# Substitutions in a minibinder against lumazine synthase

The target is bacterial 6,7-dimethyl-8-ribityllumazine synthase.

Target sequence: MNCKEYSGQLDAKGLRFGIVVSRHNDLFTGQLLKGALDCLARHGADEKDVAIVWVPGAYEQPLALKKLAQVGKCHALIALGAVIQGATSHAGLINAQVARALTQISLDSGIPVVDGIVAAENLDQAIERCGSKAGNQGWNAAQTAIEMASLMQILK

Starting binder sequence: GSSSVRVYLQIIIDDDDEVEIIVENEDTGEEEEYEIEYDDVLDVLKDIVNKYAEGENAIFEIEIIFGGDTYRYEIEVRYADGRKRLYIRQI

Folding the sequences together gives this model.
Amino acid sequence: MNCKEYSGQLDAKGLRFGIVVSRHNDLFTGQLLKGALDCLARHGADEKDVAIVWVPGAYEQPLALKKLAQVGKCHALIALGAVIQGATSHAGLINAQVARALTQISLDSGIPVVDGIVAAENLDQAIERCGSKAGNQGWNAAQTAIEMASLMQILK
Amino acid sequence: GSSSVRVYLQIIIDDDDEVEIIVENEDTGEEEEYEIEYDDVLDVLKDIVNKYAEGENAIFEIEIIFGGDTYRYEIEVRYADGRKRLYIRQI
Repeated sequence: MNCKEYSGQLDAKGLRFGIVVSRHNDLFTGQLLKGALDCLARHGADEKDVAIVWVPGAYEQPLALKKLAQVGKCHALIALGAVIQGATSHAGLINAQVARALTQISLDSGIPVVDGIVAAENLDQAIERCGSKAGNQGWNAAQTAIEMASLMQILK
Repeated sequence: GSSSVRVYLQIIIDDDDEVEIIVENEDTGEEEEYEIEYDDVLDVLKDIVNKYAEGENAIFEIEIIFGGDTYRYEIEVRYADGRKRLYIRQI
């Protein structure tokens, strides 16, 4: 069958992005940000078209993202954070509540909001996901943001 | 008292994304130094943790100096039921 297919391009030229980064666990979130910025740059994003907003932690992500979405100048938004399970089991709950809020912001605004908040049960998982040789979830989140921003331009 | 190996790490990140890591075994006073790129910090940290916590409980106190700011973390390695568990918290 030869259906009409729509696909976003990995070309960030002319696209505008907002990145909200958690300061909590900044050893990891700094690596995520570096990966995201590298991905955006290698796909043609201009630094003047990328806004970086720092917040204290994962719970503060939704409000900042909502504000950026309401301003309406970004083609996609990226949340970067690291929630690492300590002596208590709060990491999963935090990530679930934040993810729900990010989805709502995206649906309400029509702007892609990519969840790049790493949930890790331990140090090894956090390292593996935040910028080791195994990969960088900040890079992956930026790549998704580029594709979704591009797709939304196509589906207009 | 101490039932664990105690290690201090100072991680200094400069403006050019070059990183110096100074590791001190607080039990012996021995020091090691690493000069690496920022992209390698997490891999090197994992290697350091594994080296000093080889079959032993360990506590790592980490001080990161970046852009004139100081950040502190504690990593605790515990062996229980033949399994290694790592815990990290920002102080």

All structures and outcomes here are predictions, and none rests on a measurement.

## Leu45 to Ala

The first candidate shortens Leu45, in the binder's helix, to Ala. The incumbent is the starting design, which cannot be placed reliably on the target, so the leucine's contacts are unknown. In the Ala45 variant, predicted recognition of the target is poorer. Its placement is also uncertain, though losing a large hydrophobic side chain may weaken the helix's packing.

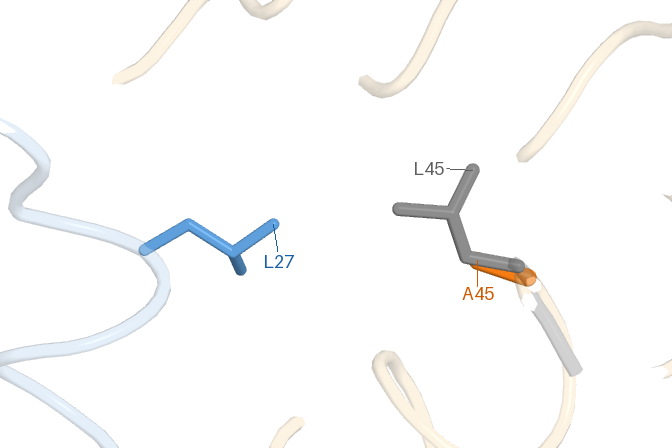
Binder Leu45 to Ala near target Leu27, with the old side chain in gray, the new one in orange and the target residue in blue. The close-ups each come from a single predicted structure, whose polar contacts are dashed; the text follows the consensus of the predictions, so the two can differ.

## Tyr73 to Phe

This substitution removes the hydroxyl from Tyr73, on the binder's fifth strand, whose partners in the incumbent are unresolved. The upshot for the Phe73 variant is that it is predicted to bind the target worse. No dependable binding mode emerges, so a lost hydrogen bond is only a possible cause.

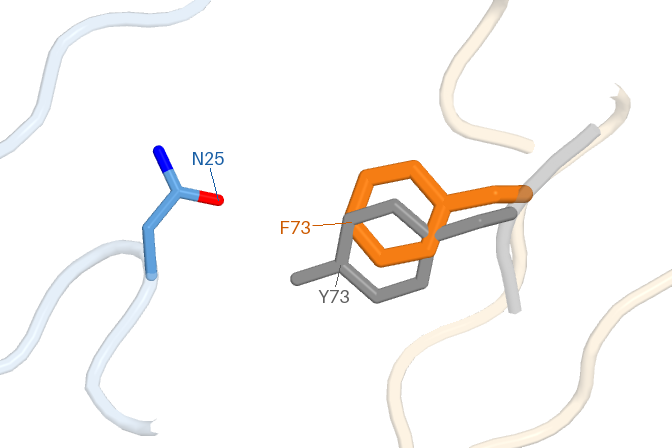
Binder Tyr73 to Phe near target Asn25, with the old binder laid onto the new pose.

## Ile88 to Val

Ile88, on the binder's sixth strand and without assignable contacts, becomes Val. The Val88 variant is expected to bind the target less well. Its position on the target remains unclear, but the shorter side chain may fill a hydrophobic space less completely.

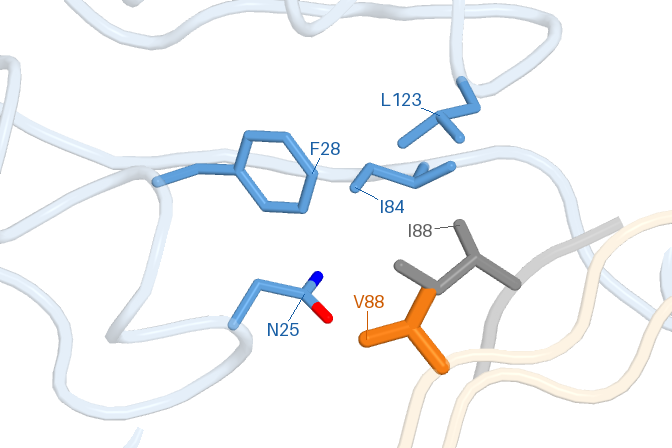
Binder Ile88 to Val, with target Asn25, Phe28, Ile84 and Leu123.

## Tyr38 to Thr

Thr replaces Tyr38 in the binder's helix, where the incumbent's contacts are undetermined. The prediction for Tyr38 to Thr: a worse binder. There is no reliable interface to explain this, although threonine lacks tyrosine's reach and tends to suit helices poorly.

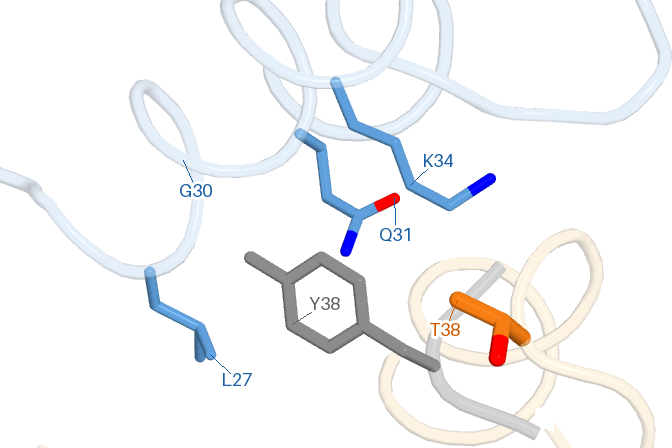
Binder Tyr38 to Thr, with target Leu27, Gly30, Gln31 and Lys34.

## Ile75 to Thr

Ile75, on the binder's fifth strand and with no established partner, changes to the smaller, more polar Thr. Against the target, the Thr75 variant is predicted to perform on par with the incumbent, which stays. Its binding mode is still unsettled, so the tie says little about this position.

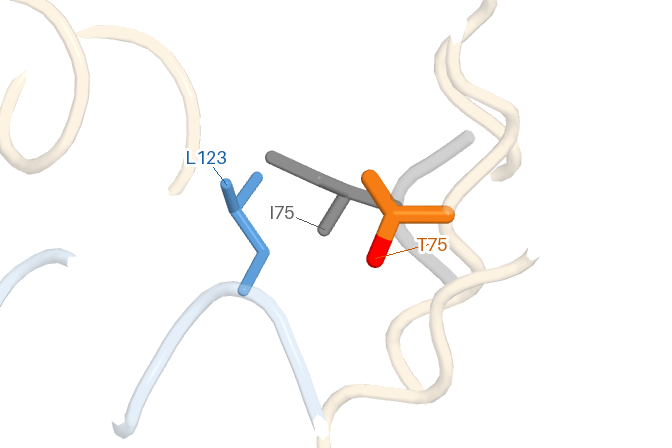
Binder Ile75 to Thr near target Leu123, with the old binder laid onto the new pose.

## Asp39 to Asn

The binder is altered by Asp39 to Asn, which neutralizes a helix residue whose contacts are unknown. Its predicted grip on the target is thereby loosened. The negative charge may be useful, but this complex is too uncertain to identify a partner for it.

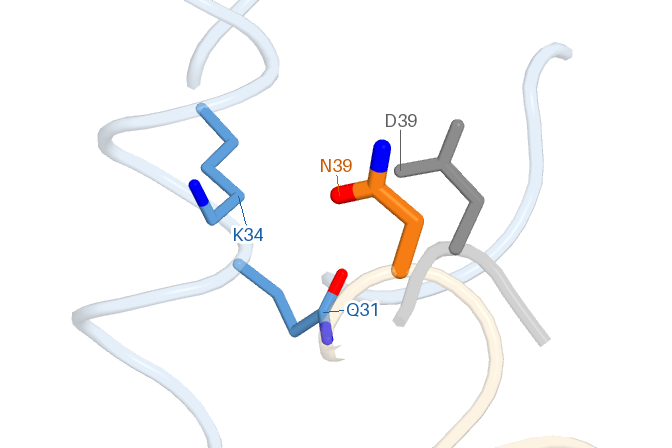
Binder Asp39 to Asn, with target Gln31 and Lys34.

## Ile21 to Leu

Ile21, on the binder's second strand, has no known target contact and becomes Leu. In the Leu21 variant, computed recognition of the target is poorer. Again there are no trustworthy contacts. Strands generally favor beta-branched residues such as isoleucine, so the cost may lie in the binder's own fold.

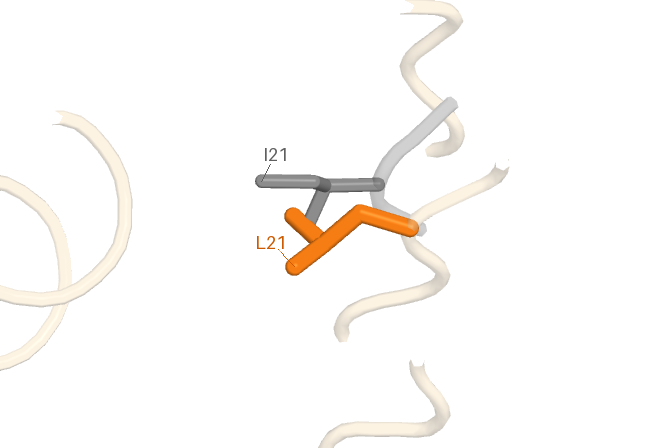
Binder Ile21 to Leu, with no target residue close enough to be drawn.

## Asp43 to Leu

Hydrophobic Leu replaces Asp43 in the binder's helix, another residue without defined partners. What it comes to is that the Leu43 variant is predicted to bind about the same, and the starting design remains the incumbent. This candidate can be placed on the target, but Leu43 only grazes target Ile127, perhaps too lightly to matter.

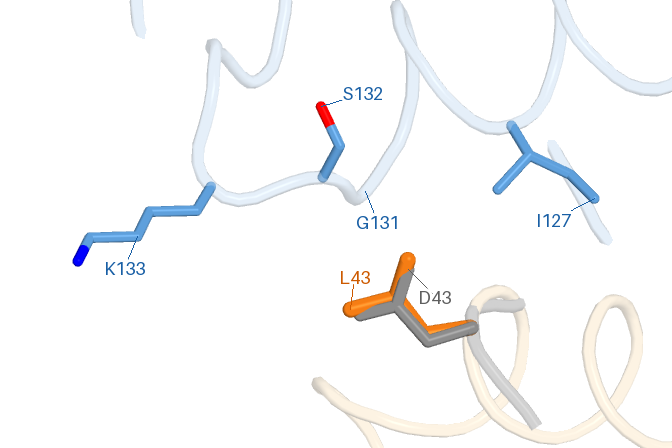
Binder Asp43 to Leu, with target Ile127, Gly131, Ser132 and Lys133.

## Leu86 to Thr

Leu86, on the binder's sixth strand, becomes Thr; the leucine's contacts cannot be read from the incumbent. The Thr86 variant is predicted to bind the target far better and becomes the incumbent.

The binder now has a well-defined placement, with Thr86 resting against target Leu123. Threonine is smaller than leucine and favors strand geometry, so it may let this strand settle closer to the target.

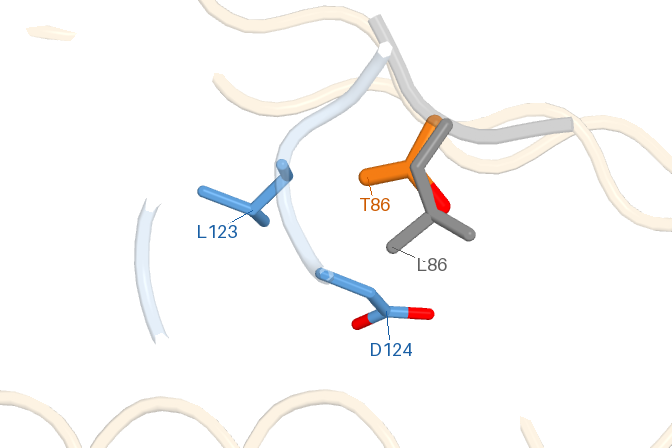
Binder Leu86 to Thr, with target Leu123 and Asp124.

## Phe66 to Arg

With Thr86 in place, Arg replaces Phe66, which lies on the binder's fourth strand and makes no consistent target contact. Phe66 to Arg: a better binder by prediction, and the new incumbent.

Arg66 merely brushes target Gly30, which does not explain the gain. Replacing a possibly exposed aromatic ring with a positive charge may suit this acidic binder, or the region around target Asp26.

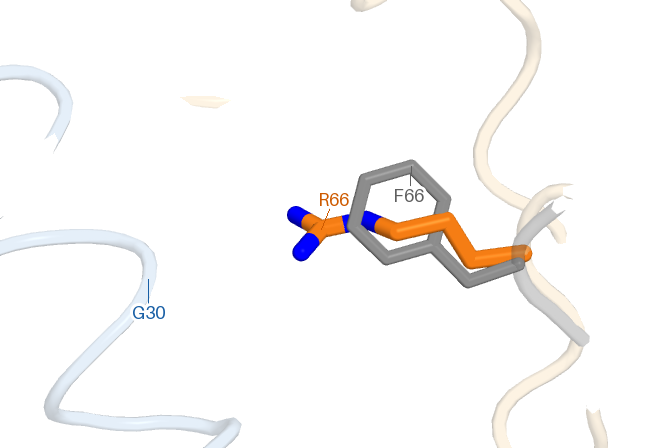
Binder Phe66 to Arg, with target Gly30.

## Leu42 to Ile

This candidate changes Leu42, in the binder's helix, to Ile. The leucine nestles among target Leu27, Phe28, Gln31, Ile127 and Cys130. Against the target, the Ile42 variant is predicted to perform far worse than the incumbent.

Ile42 keeps the other neighbors but loses target Cys130, and a new contact between binder Asp39 and target Lys34 does not compensate. Since the two side chains are equal in size, shape is the likely issue: isoleucine branches nearer the backbone and may fit both the pocket and the helix less well.

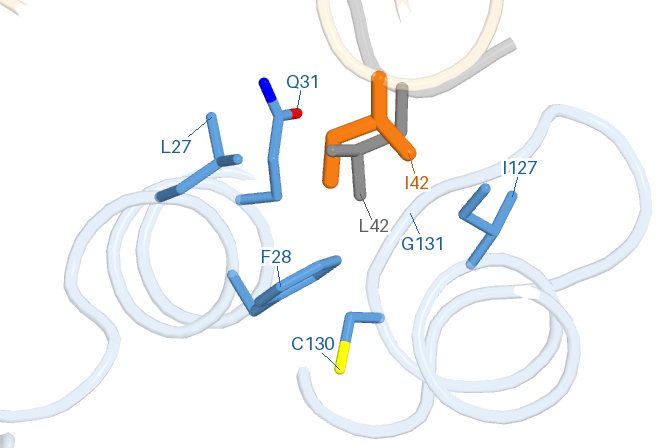
Binder Leu42 to Ile, with target Leu27, Phe28, Gln31, Ile127 and Cys130.

## Tyr38 to Ser

The binder is altered by Tyr38 to Ser. In the incumbent, this tyrosine lies against target Gly30, Gln31 and Lys34. Its backbone hydrogen-bonds to Gln31, and its hydroxyl bonds to that residue's backbone. The modelled grip on the target is loosened by the substitution.

Ser38 keeps the bond from its own backbone, and both touches and hydrogen-bonds to target Lys34. Binder Asp17 and Arg66 gain salt bridges to target Lys34 and Asp26 respectively, and binder Val41 meets target Gln31. These additions apparently cannot replace the ring's broad packing and the hydroxyl's bond to the target backbone.

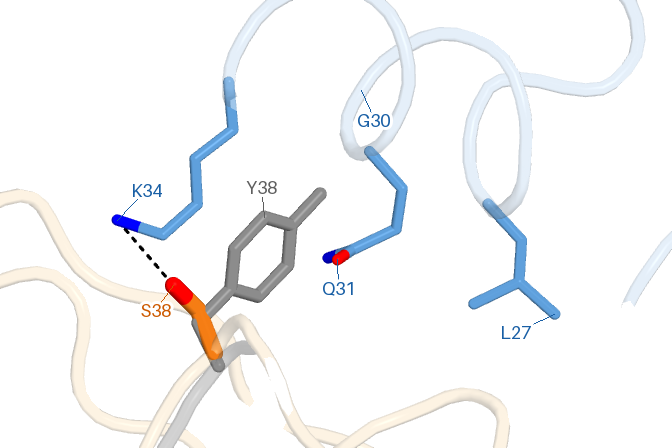
Binder Tyr38 to Ser, with target Leu27, Gly30, Gln31 and Lys34.

## Arg72 to Lys

Arg72, on the binder's fifth strand, has no lasting contact with the target and becomes Lys. In the Lys72 variant, predicted recognition of the target is intact, and the incumbent stays. Lys72 does not engage the target either, although binder Asp39 now touches target Lys34. Keeping the charge at a position outside the interface probably changes little.

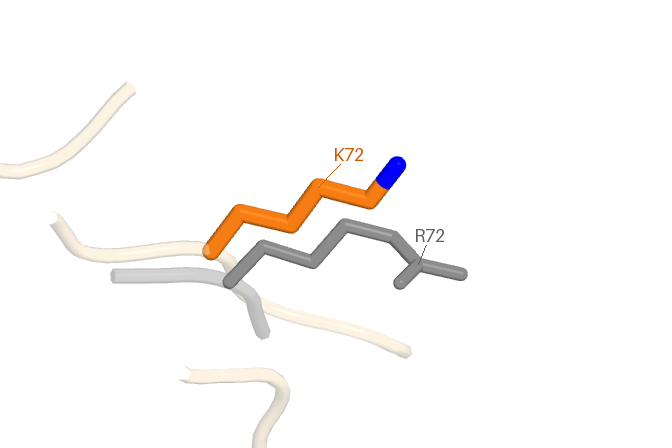
Binder Arg72 to Lys, with no target residue close enough to be drawn.

## Gln90 to Arg

Arg replaces Gln90, on the binder's sixth strand, which hydrogen-bonds to target Asp26 and to the backbone of target Asn25. The short of it is that the Arg90 variant is expected to bind the target far worse.

Arg90 finds no stable partner. Binder Tyr73 also loses its packing on target Leu27 and its hydrogen bond to that residue's backbone, while binder Val49 gains contact with target Leu123. Arginine might seem a good match for the target's aspartate, but it is probably too long for this site and disturbs the neighboring contacts.

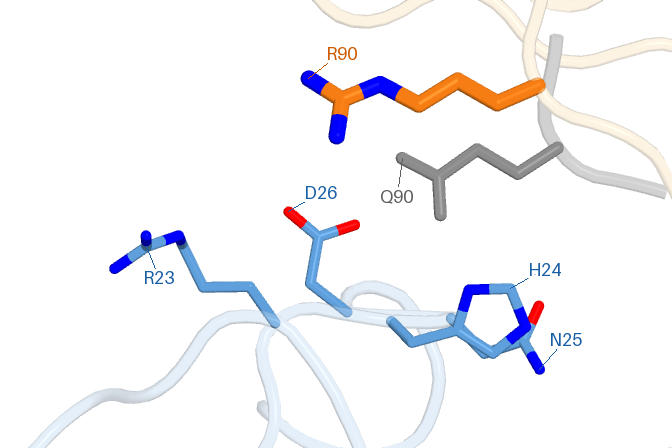
Binder Gln90 to Arg, with target Arg23, His24, Asn25 and Asp26.

## Tyr38 to Asn

Binder Tyr38, which covers target Gly30, Gln31 and Lys34 and bonds to the Gln31 backbone, now becomes Asn. The Asn38 variant is predicted to bind the target worse.

Asn38 hydrogen-bonds to target Gln31 through both backbone and side chain and leans on target Lys34. The salt bridges seen with serine reappear. As with serine, a short polar residue seems unable to make up for lost packing and the missing bond to the target backbone.

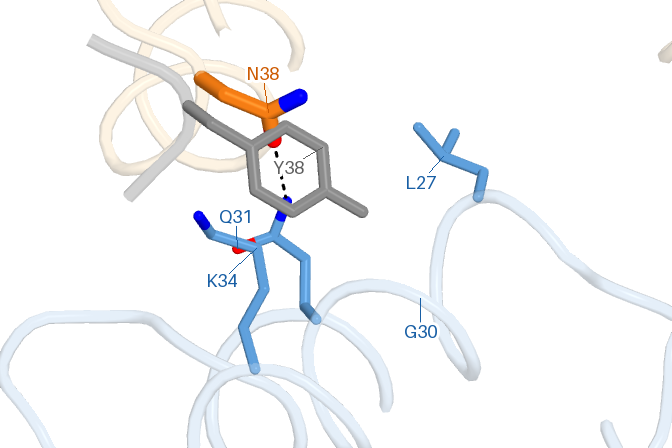
Binder Tyr38 to Asn, with target Leu27, Gly30, Gln31 and Lys34.

## Ile64 to Asp

Ile64, on the binder's fourth strand, sits against target Leu27 and is exchanged for Asp. The computed verdict on Ile64 to Asp: a better binder. It joins Thr86 and Arg66 in the incumbent.

The residue's own contacts do not explain this, since Asp64 gives up the hydrophobic contact and lies near the like charge of target Asp26. Elsewhere, binder Arg66 gains a salt bridge to that aspartate, and binder Asp39 meets target Lys34. Asp64 may help orient Arg66, although the same bridge in the Ser38 and Asn38 candidates shows that it does not guarantee a gain.

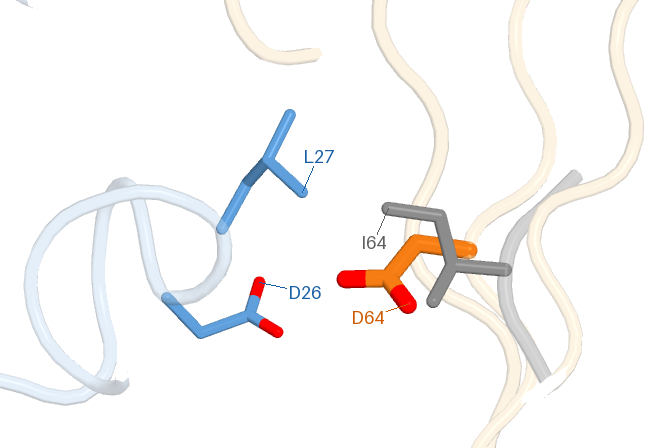
Binder Ile64 to Asp, with target Asp26 and Leu27.

## Asp43 to Phe

Asp43, in the binder's helix, touches target Ser132 in the incumbent and is replaced by Phe. Against the target, the Phe43 variant is predicted to perform on par with the incumbent, and it is not carried forward.

The ring spreads over target Ile127, Gly131 and Ser132, and binder Ile11 reaches target Leu27, but binder Gln90 loses a hydrogen bond to target His24. Together with the Leu43 result, this suggests that extra hydrophobic bulk here brings little net benefit.

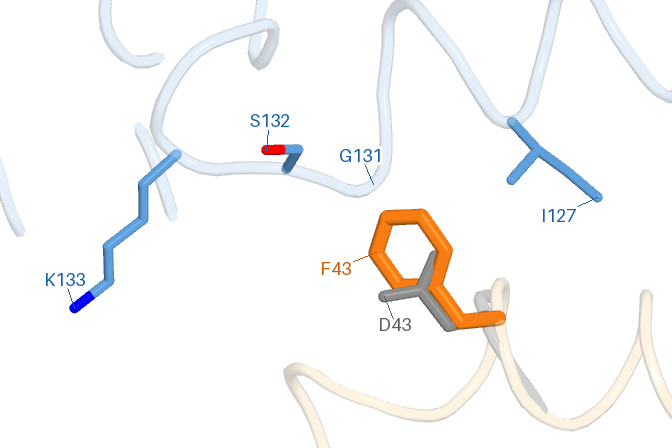
Binder Asp43 to Phe, with target Ile127, Gly131, Ser132 and Lys133.

## Tyr38 to Phe

The binder is altered by Tyr38 to Phe, which keeps the ring that covers target Gly30, Gln31 and Lys34 but removes the hydroxyl that bonds to the Gln31 backbone. Its predicted grip on the target is thereby greatly loosened.

Phe38 retains the packing and the bond from its own backbone. Farther away, binder Arg66 loses its salt bridge to target Asp26, and binder Tyr71 and Gln90 no longer rest on target Arg23 and His24 respectively. The hydroxyl may therefore help hold the whole binder in register. Serine and asparagine may cost less because they form other polar contacts, though they are compared with a different incumbent.

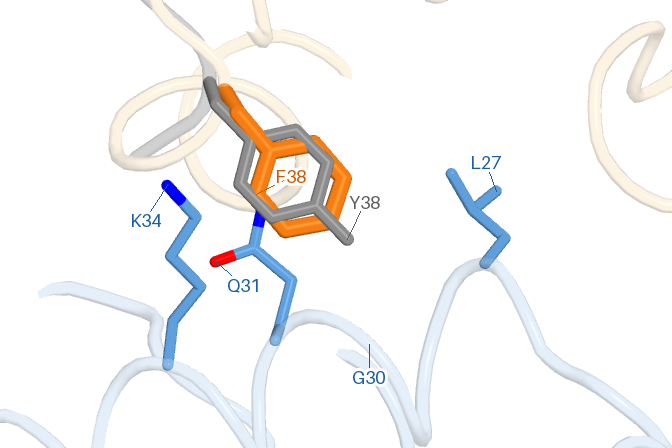
Binder Tyr38 to Phe, with target Leu27, Gly30, Gln31 and Lys34.

## Leu86 to Thr, Phe66 to Arg and Ile64 to Asp together

The best design overall carries these three substitutions. It has a confidently modelled interface and is predicted to bind far better than the starting design.

Final binder sequence: GSSSVRVYLQIIIDDDDEVEIIVENEDTGEEEEYEIEYDDVLDVLKDIVNKYAEGENAIFEIEDIRGGDTYRYEIEVRYADGRKRTYIRQI

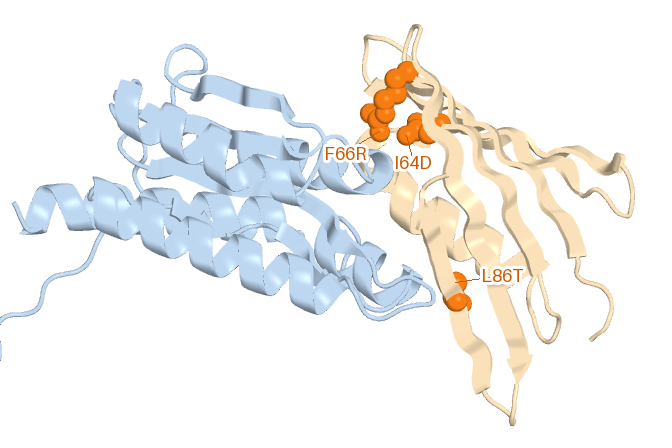
The whole final complex, with the target in pale blue, the binder in pale orange and the side chains that differ from the start as orange spheres.

## What this target wants from a binder

On the binder's helix, the predictions favor Leu42 in the largely hydrophobic pocket formed by target Leu27, Phe28, Gln31, Ile127 and Cys130. They also favor binder Tyr38, with both its ring and its hydroxyl, over every replacement tried. Binder Asp39 forms a salt bridge with target Lys34 in the final model, which may explain the preference for an acid there despite nearby target Asp38.

On the strands, the largest predicted gain comes from the compact binder Thr86, which touches target Leu123 and pairs with it backbone to backbone. Binder Ile75 and Ile88, with Val49 from the helix, surround the same leucine, and Ile88 also reaches target Phe28 and Ile84. The target stretch from Arg23 to Leu27 is met mainly by polar groups. Binder Tyr73 hydrogen-bonds to target Asp26 and Leu27, binder Gln90 to target His24 and the Asn25 backbone, and binder Arg66, accompanied by Asp64, pairs with target Asp26.

The predictions argue against beta branching at binder position 42, arginine at 90 and removing the hydroxyl at 38. With less structural support, they also disfavor Phe at 73, Val at 88, Ala at 45 and Leu at 21. Added hydrophobic bulk at binder position 43 offers no expected advantage, so the predictions favor exact fit and well-placed hydrogen bonds over simply covering more of the target.